# Mutating a minibinder against DNA polymerase subunit beta

The target was DNA polymerase subunit beta from the TACK group.

Target sequence: MEGVLAILLFGSTARDQPLARDIDICIVAPRIGDKASLLLKALSKVRRPGYDIWLFEELPLYMKVEVIRNHRVLHCRRLEELYDYFANIMALWRDQEVRIRRYSRLLKS

Starting binder sequence: SPPQLAAFEDIIKGFPGQERRNLMRVMRLIVEKVESAGDPKIIARKSRIIDRFLEKVRKAGLTYDQLLEELSKLSRAVN

This is the structural model for those sequences.
Amino acid sequence: MEGVLAILLFGSTARDQPLARDIDICIVAPRIGDKASLLLKALSKVRRPGYDIWLFEELPLYMKVEVIRNHRVLHCRRLEELYDYFANIMALWRDQEVRIRRYSRLLKS
Amino acid sequence: SPPQLAAFEDIIKGFPGQERRNLMRVMRLIVEKVESAGDPKIIARKSRIIDRFLEKVRKAGLTYDQLLEELSKLSRAVN
């Protein structure tokens, strides 16, 4: 599929936890033009119960960070590109944390 | 629009939770695509296409697979 950089497994299944019920699949497609079409194609291919299909780019930042920290790569077009993309997101996350901490200290007087 | 998303959520409330989440993710992306068009006249026209879709699927009692097919048609119609 054009525009798909990676397909990841995440959540309890990625951590190899016993009795995992749902399989969480995350599609990473940073340059996709039509996100709805991509998700619809993926859902039409996965017609079995127990699969949750996520688009990485639509996740809130805290969820993106969780995926980055706890995933297994099922497919990836270019690993270097994937981990560069992840690194940029982790940098954004760290910057947000630093700004929140500074703001909290300034409000305490 | 929040009313359109709420209407769709009501239509699909009888589906299992996993199916509801998948359907809502798709619908949210379609609504966001329409609302990102920039020109208010284009947004209004495409939003009416979403409204007609909602009327159709509310009456029809569709299965999950049938609803995915209708969402595919909607996504193409608002491109």

All structures and effects on binding described here were predicted by computation, and none was measured in a laboratory.

## K33R+L68I

In the starting binder, Lys33 on helix 2 formed a salt bridge with target Asp34, and Leu68 on helix 4 rested against target Leu43. The K33R+L68I mutations were predicted to leave affinity about the same.

Arg33 kept the bridge and Ile68 added target Leu40, while binder Asn79 lost its hydrogen bond to target Asp34. Both swaps preserved side-chain character, which probably explained the small effect. The starting design remained the running best.

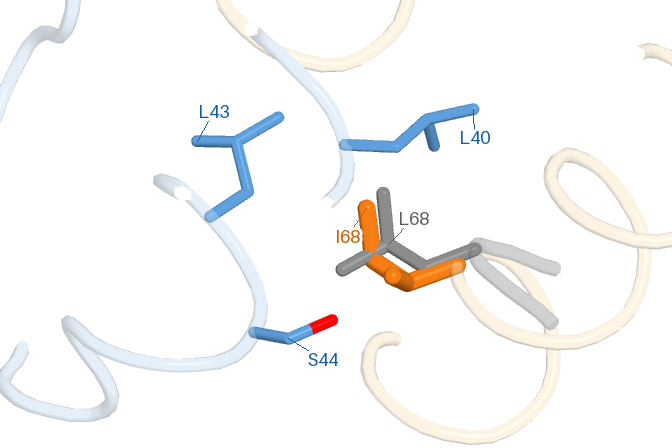
L68I near target Leu40, Leu43 and Ser44, with the old side chain in gray, the new one in orange and target residues in blue. Here and below, any dashes link polar atoms that lie close in one sampled model; the description keeps to bonds found in a majority of the models.

## L68M

This candidate replaced binder Leu68, the neighbor of target Leu43, with the more flexible methionine. The predicted outcome was essentially no change in affinity.

Met68 reached both Leu40 and Leu43 of the target, but binder Gln18 stopped packing against target Gly50 and Tyr51. The gain and loss may have offset each other, and the mutation was not kept.

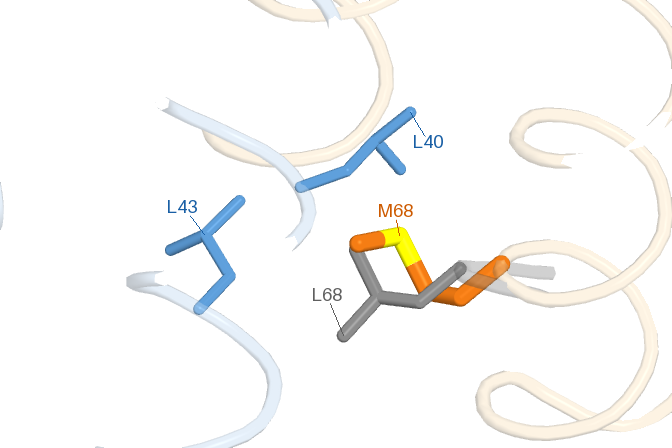
L68M beside target Leu40 and Leu43.

## R25Q

Binder Arg25, on helix 2, hydrogen-bonded to the backbone of target Ile53 and lay against Trp54 in the same strand. R25Q was expected to improve binding.

Gln25 retained the backbone bond and packed against target Leu39 in place of Trp54. A shorter, uncharged side chain plausibly suited this spot, where polar backbone met a hydrophobic helix surface, because partly burying a charge is costly. The R25Q design became the running best.

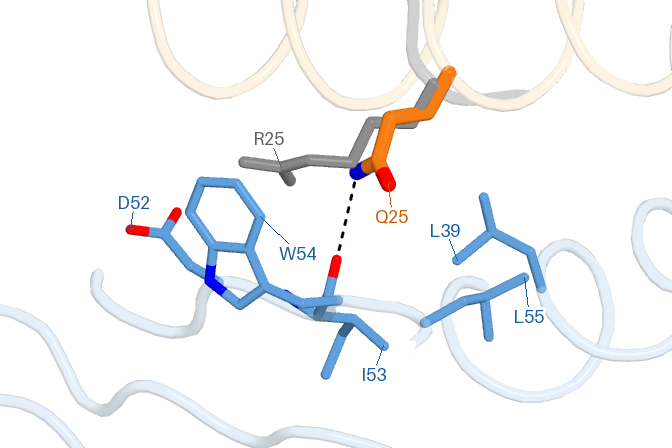
R25Q with target Leu39, Ile53 and Trp54.

## R21M+L29P

On binder helix 2, Arg21 formed a salt bridge with target Asp52, and Leu29 nestled among target Lys35, Ala36, Leu39 and Glu58. The binder bearing R21M+L29P was predicted to underperform the running best by a wide margin.

Met21 lay against target Trp54, Pro29 retained only target Lys35, and binder Lys33 and Asn79 both lost hold of target Asp34. Proline lacks the backbone hydrogen that a helix needs and cannot fill leucine's space, making it the likelier cause, although this candidate did not separate the two mutations.

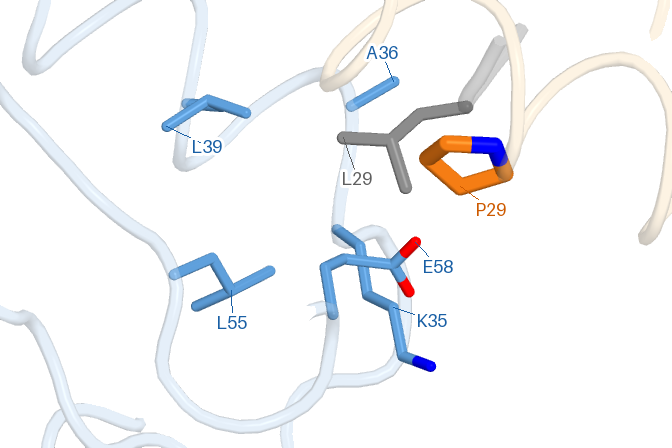
L29P among target Lys35, Ala36, Leu39, Leu55 and Glu58.

## I30W

Ile30, on binder helix 2, only grazed target Ala36. The prediction placed I30W far behind the running best.

Trp30 pressed against Ala36, and binder helix 4 gained contacts with target Ser37 and Leu40. However, binder Leu29 lost target Leu39, and binder Lys33 lost its salt bridge. The bulky ring probably shifted helix 2 out of its seat, so the added contacts came at the expense of more useful ones.

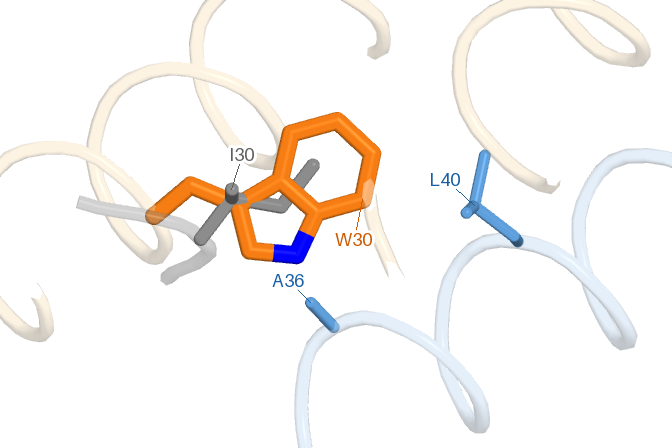
I30W next to target Ala36 and Leu40.

## R21A

Alanine here replaced binder Arg21, the salt-bridge partner of target Asp52. The R21A mutation was computed to spare affinity for the target.

Ala21 made no lasting contact, and binder Gln25 lost its bond to the backbone of target Ile53. Neither interaction seemed essential, perhaps because water could satisfy the freed polar groups. The running best kept Arg21.

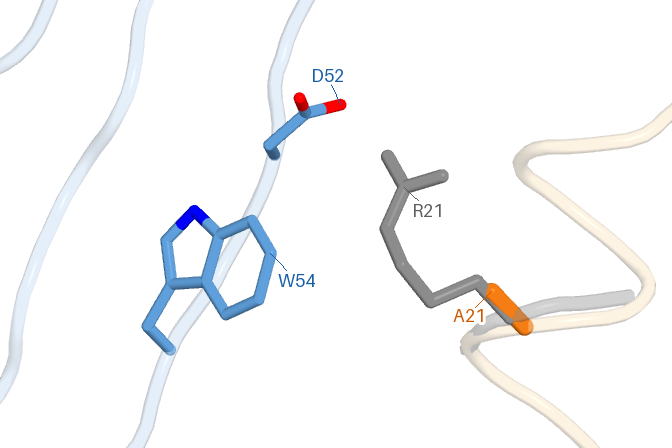
R21A with target Asp52 and Trp54.

## D65N

In the running best, Asp65 on binder helix 4 paired with Arg47 in a target loop. For D65N, which removed the charge at nearly constant size, the predicted outcome was little change in affinity.

Asn65 had no stable partner on the target. The salt bridge therefore appeared to contribute little, as is common when charges must shed water to pair.

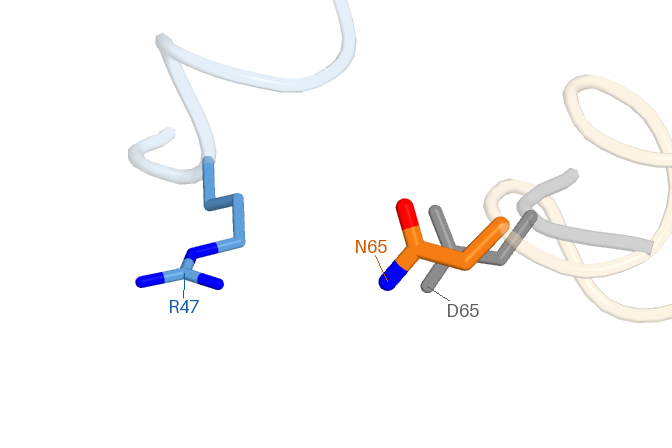
D65N near target Arg47.

## K41E+D65S

Binder Lys41, on helix 3, had no persistent contact with the target, whereas binder Asp65 bridged to target Arg47. K41E+D65S was expected to leave binding much as it was.

Neither Glu41 nor Ser65 engaged the target steadily. The charge reversal was presumably tolerated because it lay outside the interface, and the bridge again looked dispensable.

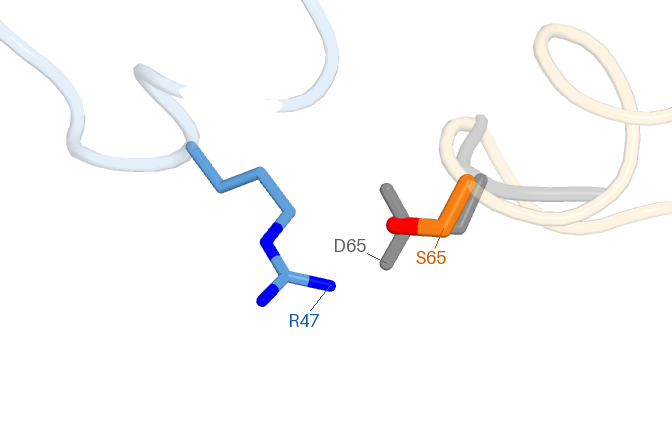
D65S near target Arg47.

## R21I+N22Y

This candidate changed two neighbors on binder helix 2: Arg21, which paired with target Asp52, and Asn22, which touched target Leu43. In the prediction, the binder bearing R21I+N22Y underperformed the running best.

Ile21 found no steady partner. Tyr22 packed against target Leu43 and Ile53 and bonded to the backbone of Tyr51 and Ile53, while binder Gln18 and Gln25 lost their own bonds to those residues. Since alanine had been tolerated at position 21, crowding by tyrosine was a reasonable suspect, though a cost from isoleucine could not be excluded.

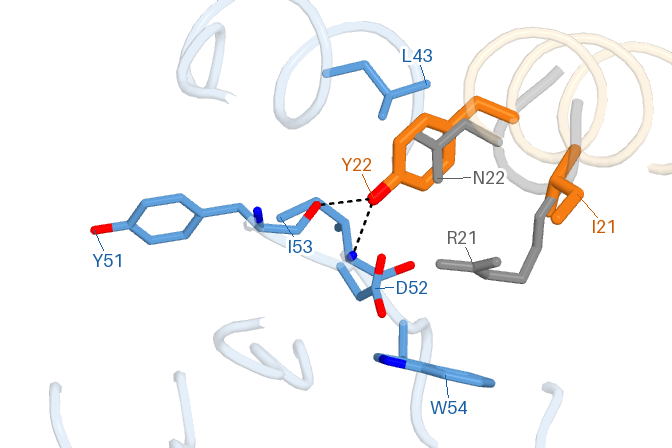
R21I+N22Y with target Leu43 and the strand from Tyr51 to Trp54.

## N22D+L29R

Binder Asn22 lay against target Leu43, and binder Leu29 filled the space between target Lys35, Ala36, Leu39 and Glu58. N22D+L29R was predicted to come out far behind the running best.

The binder could not be placed reliably on the target, so no new contacts could be assigned. Both mutations put a charge where the old residue had touched a target leucine, a likely penalty, but their separate shares were unknown.

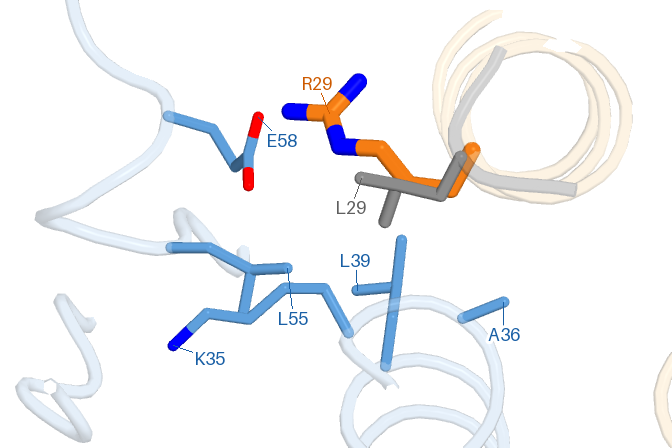
L29R with target Lys35, Ala36, Leu39, Leu55 and Glu58.

## R21N+D65R

Binder Arg21 and Asp65 formed salt bridges with target Asp52 and Arg47, respectively. The R21N+D65R mutations left modelled affinity roughly unchanged.

Asn21 merely brushed target Asp52 and Trp54, while binder Gln18 and Gln25 gained packing there. Arg65 hydrogen-bonded to the backbone of target Leu43 and Val46. Both positions appeared permissive, since even replacing the two bridges together made little difference.

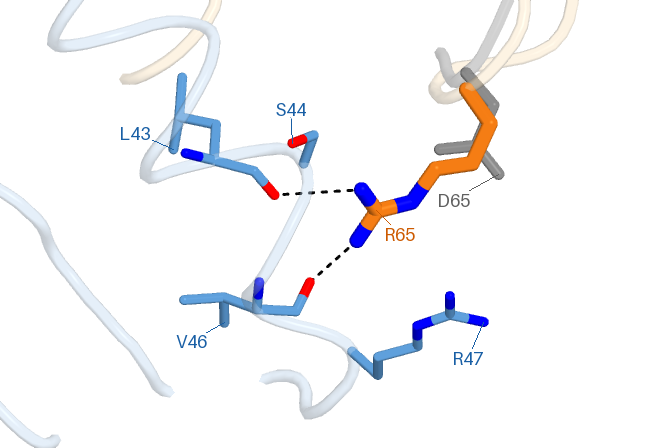
D65R beside target Leu43, Ser44, Val46 and Arg47.

## L68I

Binder Leu68, in contact with target Leu43, was changed to isoleucine again, now alone and in the R25Q design. The predicted outcome was no appreciable change in affinity.

Ile68 touched both Leu40 and Leu43 of the target. Leucine, methionine and isoleucine had all fared alike, suggesting that this patch accepted medium-sized hydrophobic side chains with little regard to shape.

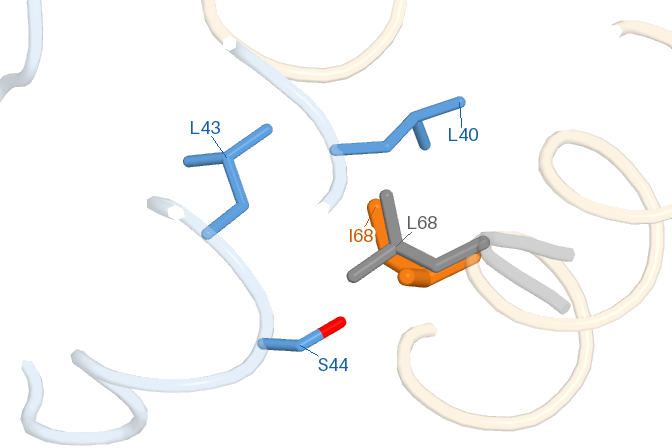
L68I against target Leu40, Leu43 and Ser44.

## Q25R+K33E

Binder Gln25 touched target Leu39 and bonded to the backbone of Ile53, while binder Lys33 paired with target Asp34. Q25R+K33E was expected to weaken binding.

Arg25 returned to target Trp54 at the expense of Leu39, and Glu33 made no steady contact. Undoing the favorable R25Q mutation probably explained at least part of the loss. Placing an acid near target Asp34 may have added to it.

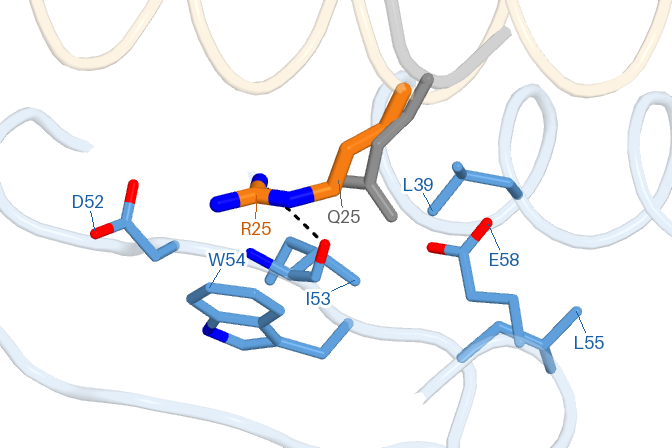
Q25R with target Leu39, Ile53, Trp54 and Glu58.

## V26L+L29I

On binder helix 2, Val26 sat against target Leu39 and Leu40, one turn from Leu29 and its target partners Lys35, Ala36, Leu39 and Glu58. The binder bearing V26L+L29I was computed to fall far short of the running best.

Leu26 added target Ala36, Ile29 exchanged target Leu39 for Leu55, and binder Lys33 and Asn79 both released target Asp34. Isoleucine branches closer to the backbone than leucine, and Leu26 added bulk, so the altered shape may have reseated the helix even though it stayed hydrophobic.

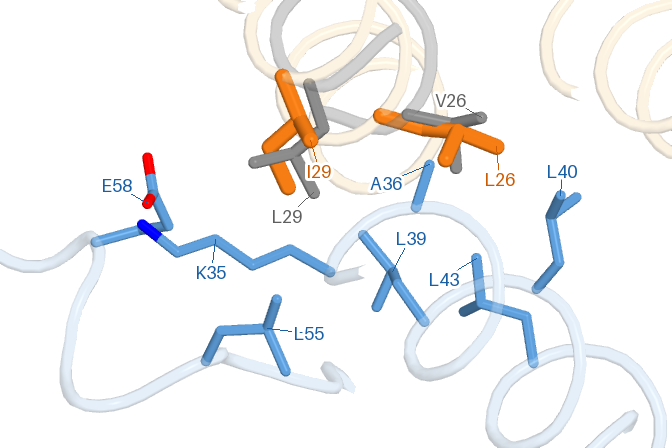
V26L+L29I facing target Lys35, Ala36, Leu39, Leu40, Leu55 and Glu58.

## Q25S+S75R

Binder Gln25 contacted target Leu39 and Ile53, whereas Ser75 on helix 4 only skimmed target Asp34, Ala36, Ser37 and Leu40. The prediction put Q25S+S75R about level with the running best.

Ser25 scarcely reached target Leu39. Arg75 formed a salt bridge with target Asp34 as binder Lys33 and Asn79 lost their links to it, apparently one partner substituting for others. The tolerance of serine hinted that R25Q had helped mainly by removing arginine, although Arg75 could have masked a loss.

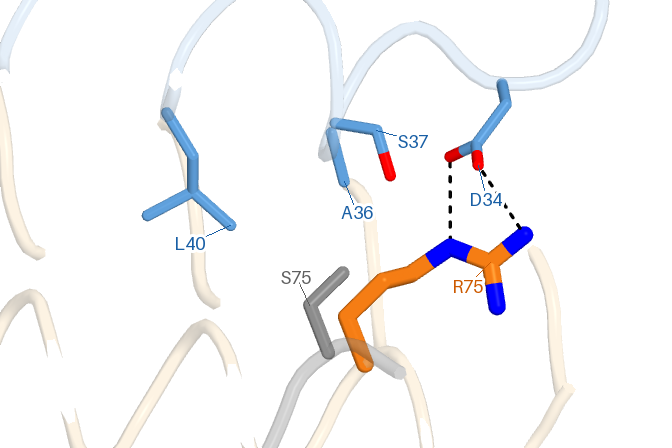
S75R near target Asp34, Ala36, Ser37 and Leu40.

## V26L

Binder Val26, which lay against target Leu39 and Leu40, was now mutated alone. V26L was predicted to have little effect on affinity.

Leu26 extended to target Leu43 while binder Leu68 lost that contact, one of several exchanges that seemed to balance out. The large predicted loss for V26L+L29I therefore pointed to Ile29, either alone or in combination with Leu26. The running best still carried only R25Q.

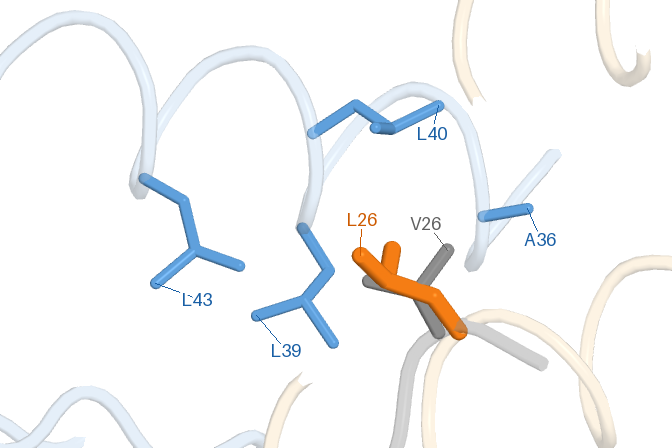
V26L with target Ala36, Leu39, Leu40 and Leu43.

## Q18R+E32R

Gln18 on binder helix 2 touched target Tyr51 and bonded to its backbone. Farther along that helix, Glu32 sat close to the like-charged target Glu58. For Q18R+E32R, the predicted outcome was a gain of affinity.

Arg18 formed salt bridges with target Asp22 and Asp52 and lay against Gly50, while Arg32 paired with target Glu58. Binder Ser75 gained a hydrogen bond to target Ser37, and binder Gln25 and Asn79 lost theirs to target Ile53 and Asp34. Better charge matching was the likely reason, though neither mutation could be credited separately. Both joined R25Q in the running best.

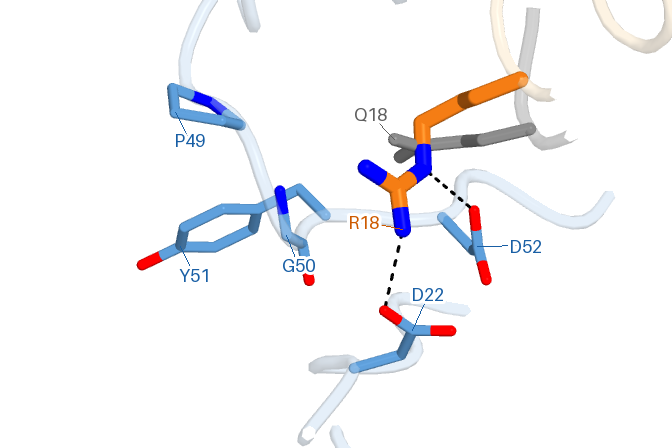
Q18R with target Asp22, Gly50, Tyr51 and Asp52.

## S75N

Binder Ser75, on helix 4, now hydrogen-bonded to target Ser37. S75N was expected to leave binding about as it was.

Asn75 preserved that bond and added contact with target Leu40, while binder Lys33 lost its packing against target Asp34. One small polar residue seemed to serve as well as the other, and the mutation was not kept.

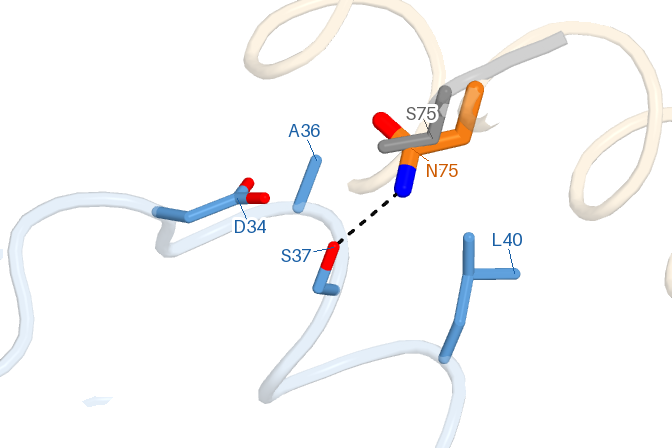
S75N beside target Asp34, Ala36, Ser37 and Leu40.

## Q18R+R25Q+E32R

The best design overall carried Q18R+R25Q+E32R. It was predicted to bind far better than the starting design, and its interface was modelled with confidence.

Final binder sequence: SPPQLAAFEDIIKGFPGRERRNLMQVMRLIVRKVESAGDPKIIARKSRIIDRFLEKVRKAGLTYDQLLEELSKLSRAVN

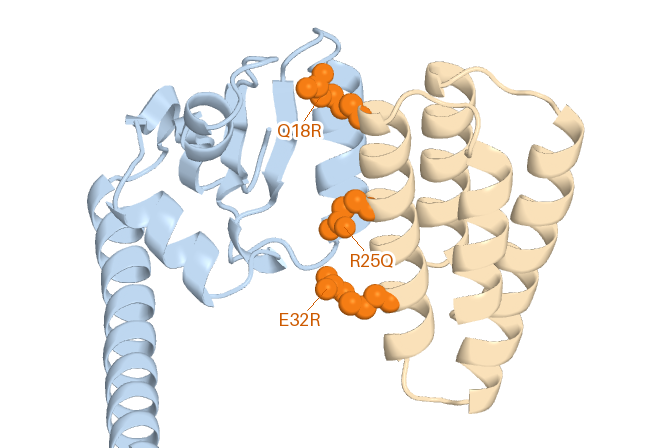
The whole final complex, with the target in pale blue, the binder in pale orange and the Q18R+R25Q+E32R side chains as orange spheres.

## What the target wanted from a binder

The predictions favored an interface carried by binder helix 2, with a hydrophobic center and positive charges on either side. At the center, Val26 and Leu29 covered target Ala36, Leu39 and Leu40. Position 26 also accepted leucine, but every candidate that replaced Leu29 fared far worse, although each carried a second mutation. Neutral glutamine was preferred to arginine at binder position 25, beside target Leu39.

On the flanks, arginines at binder positions 18 and 32 were favored as a pair, facing target Asp22, Asp52 and Glu58, and binder Lys33 matched target Asp34. Binder positions 21 and 65 could give up their salt bridges. On helix 4, position 68 accepted several medium-sized hydrophobic residues, and position 75 took serine or asparagine equally well.

The predictions argued against tryptophan at binder position 30 and, less directly because the mutations came in pairs, against proline, arginine or isoleucine at 29, tyrosine or aspartate at 22, and glutamate at 33. They favored preserving the fit of the hydrophobic center while complementing the target's acidic residues around it.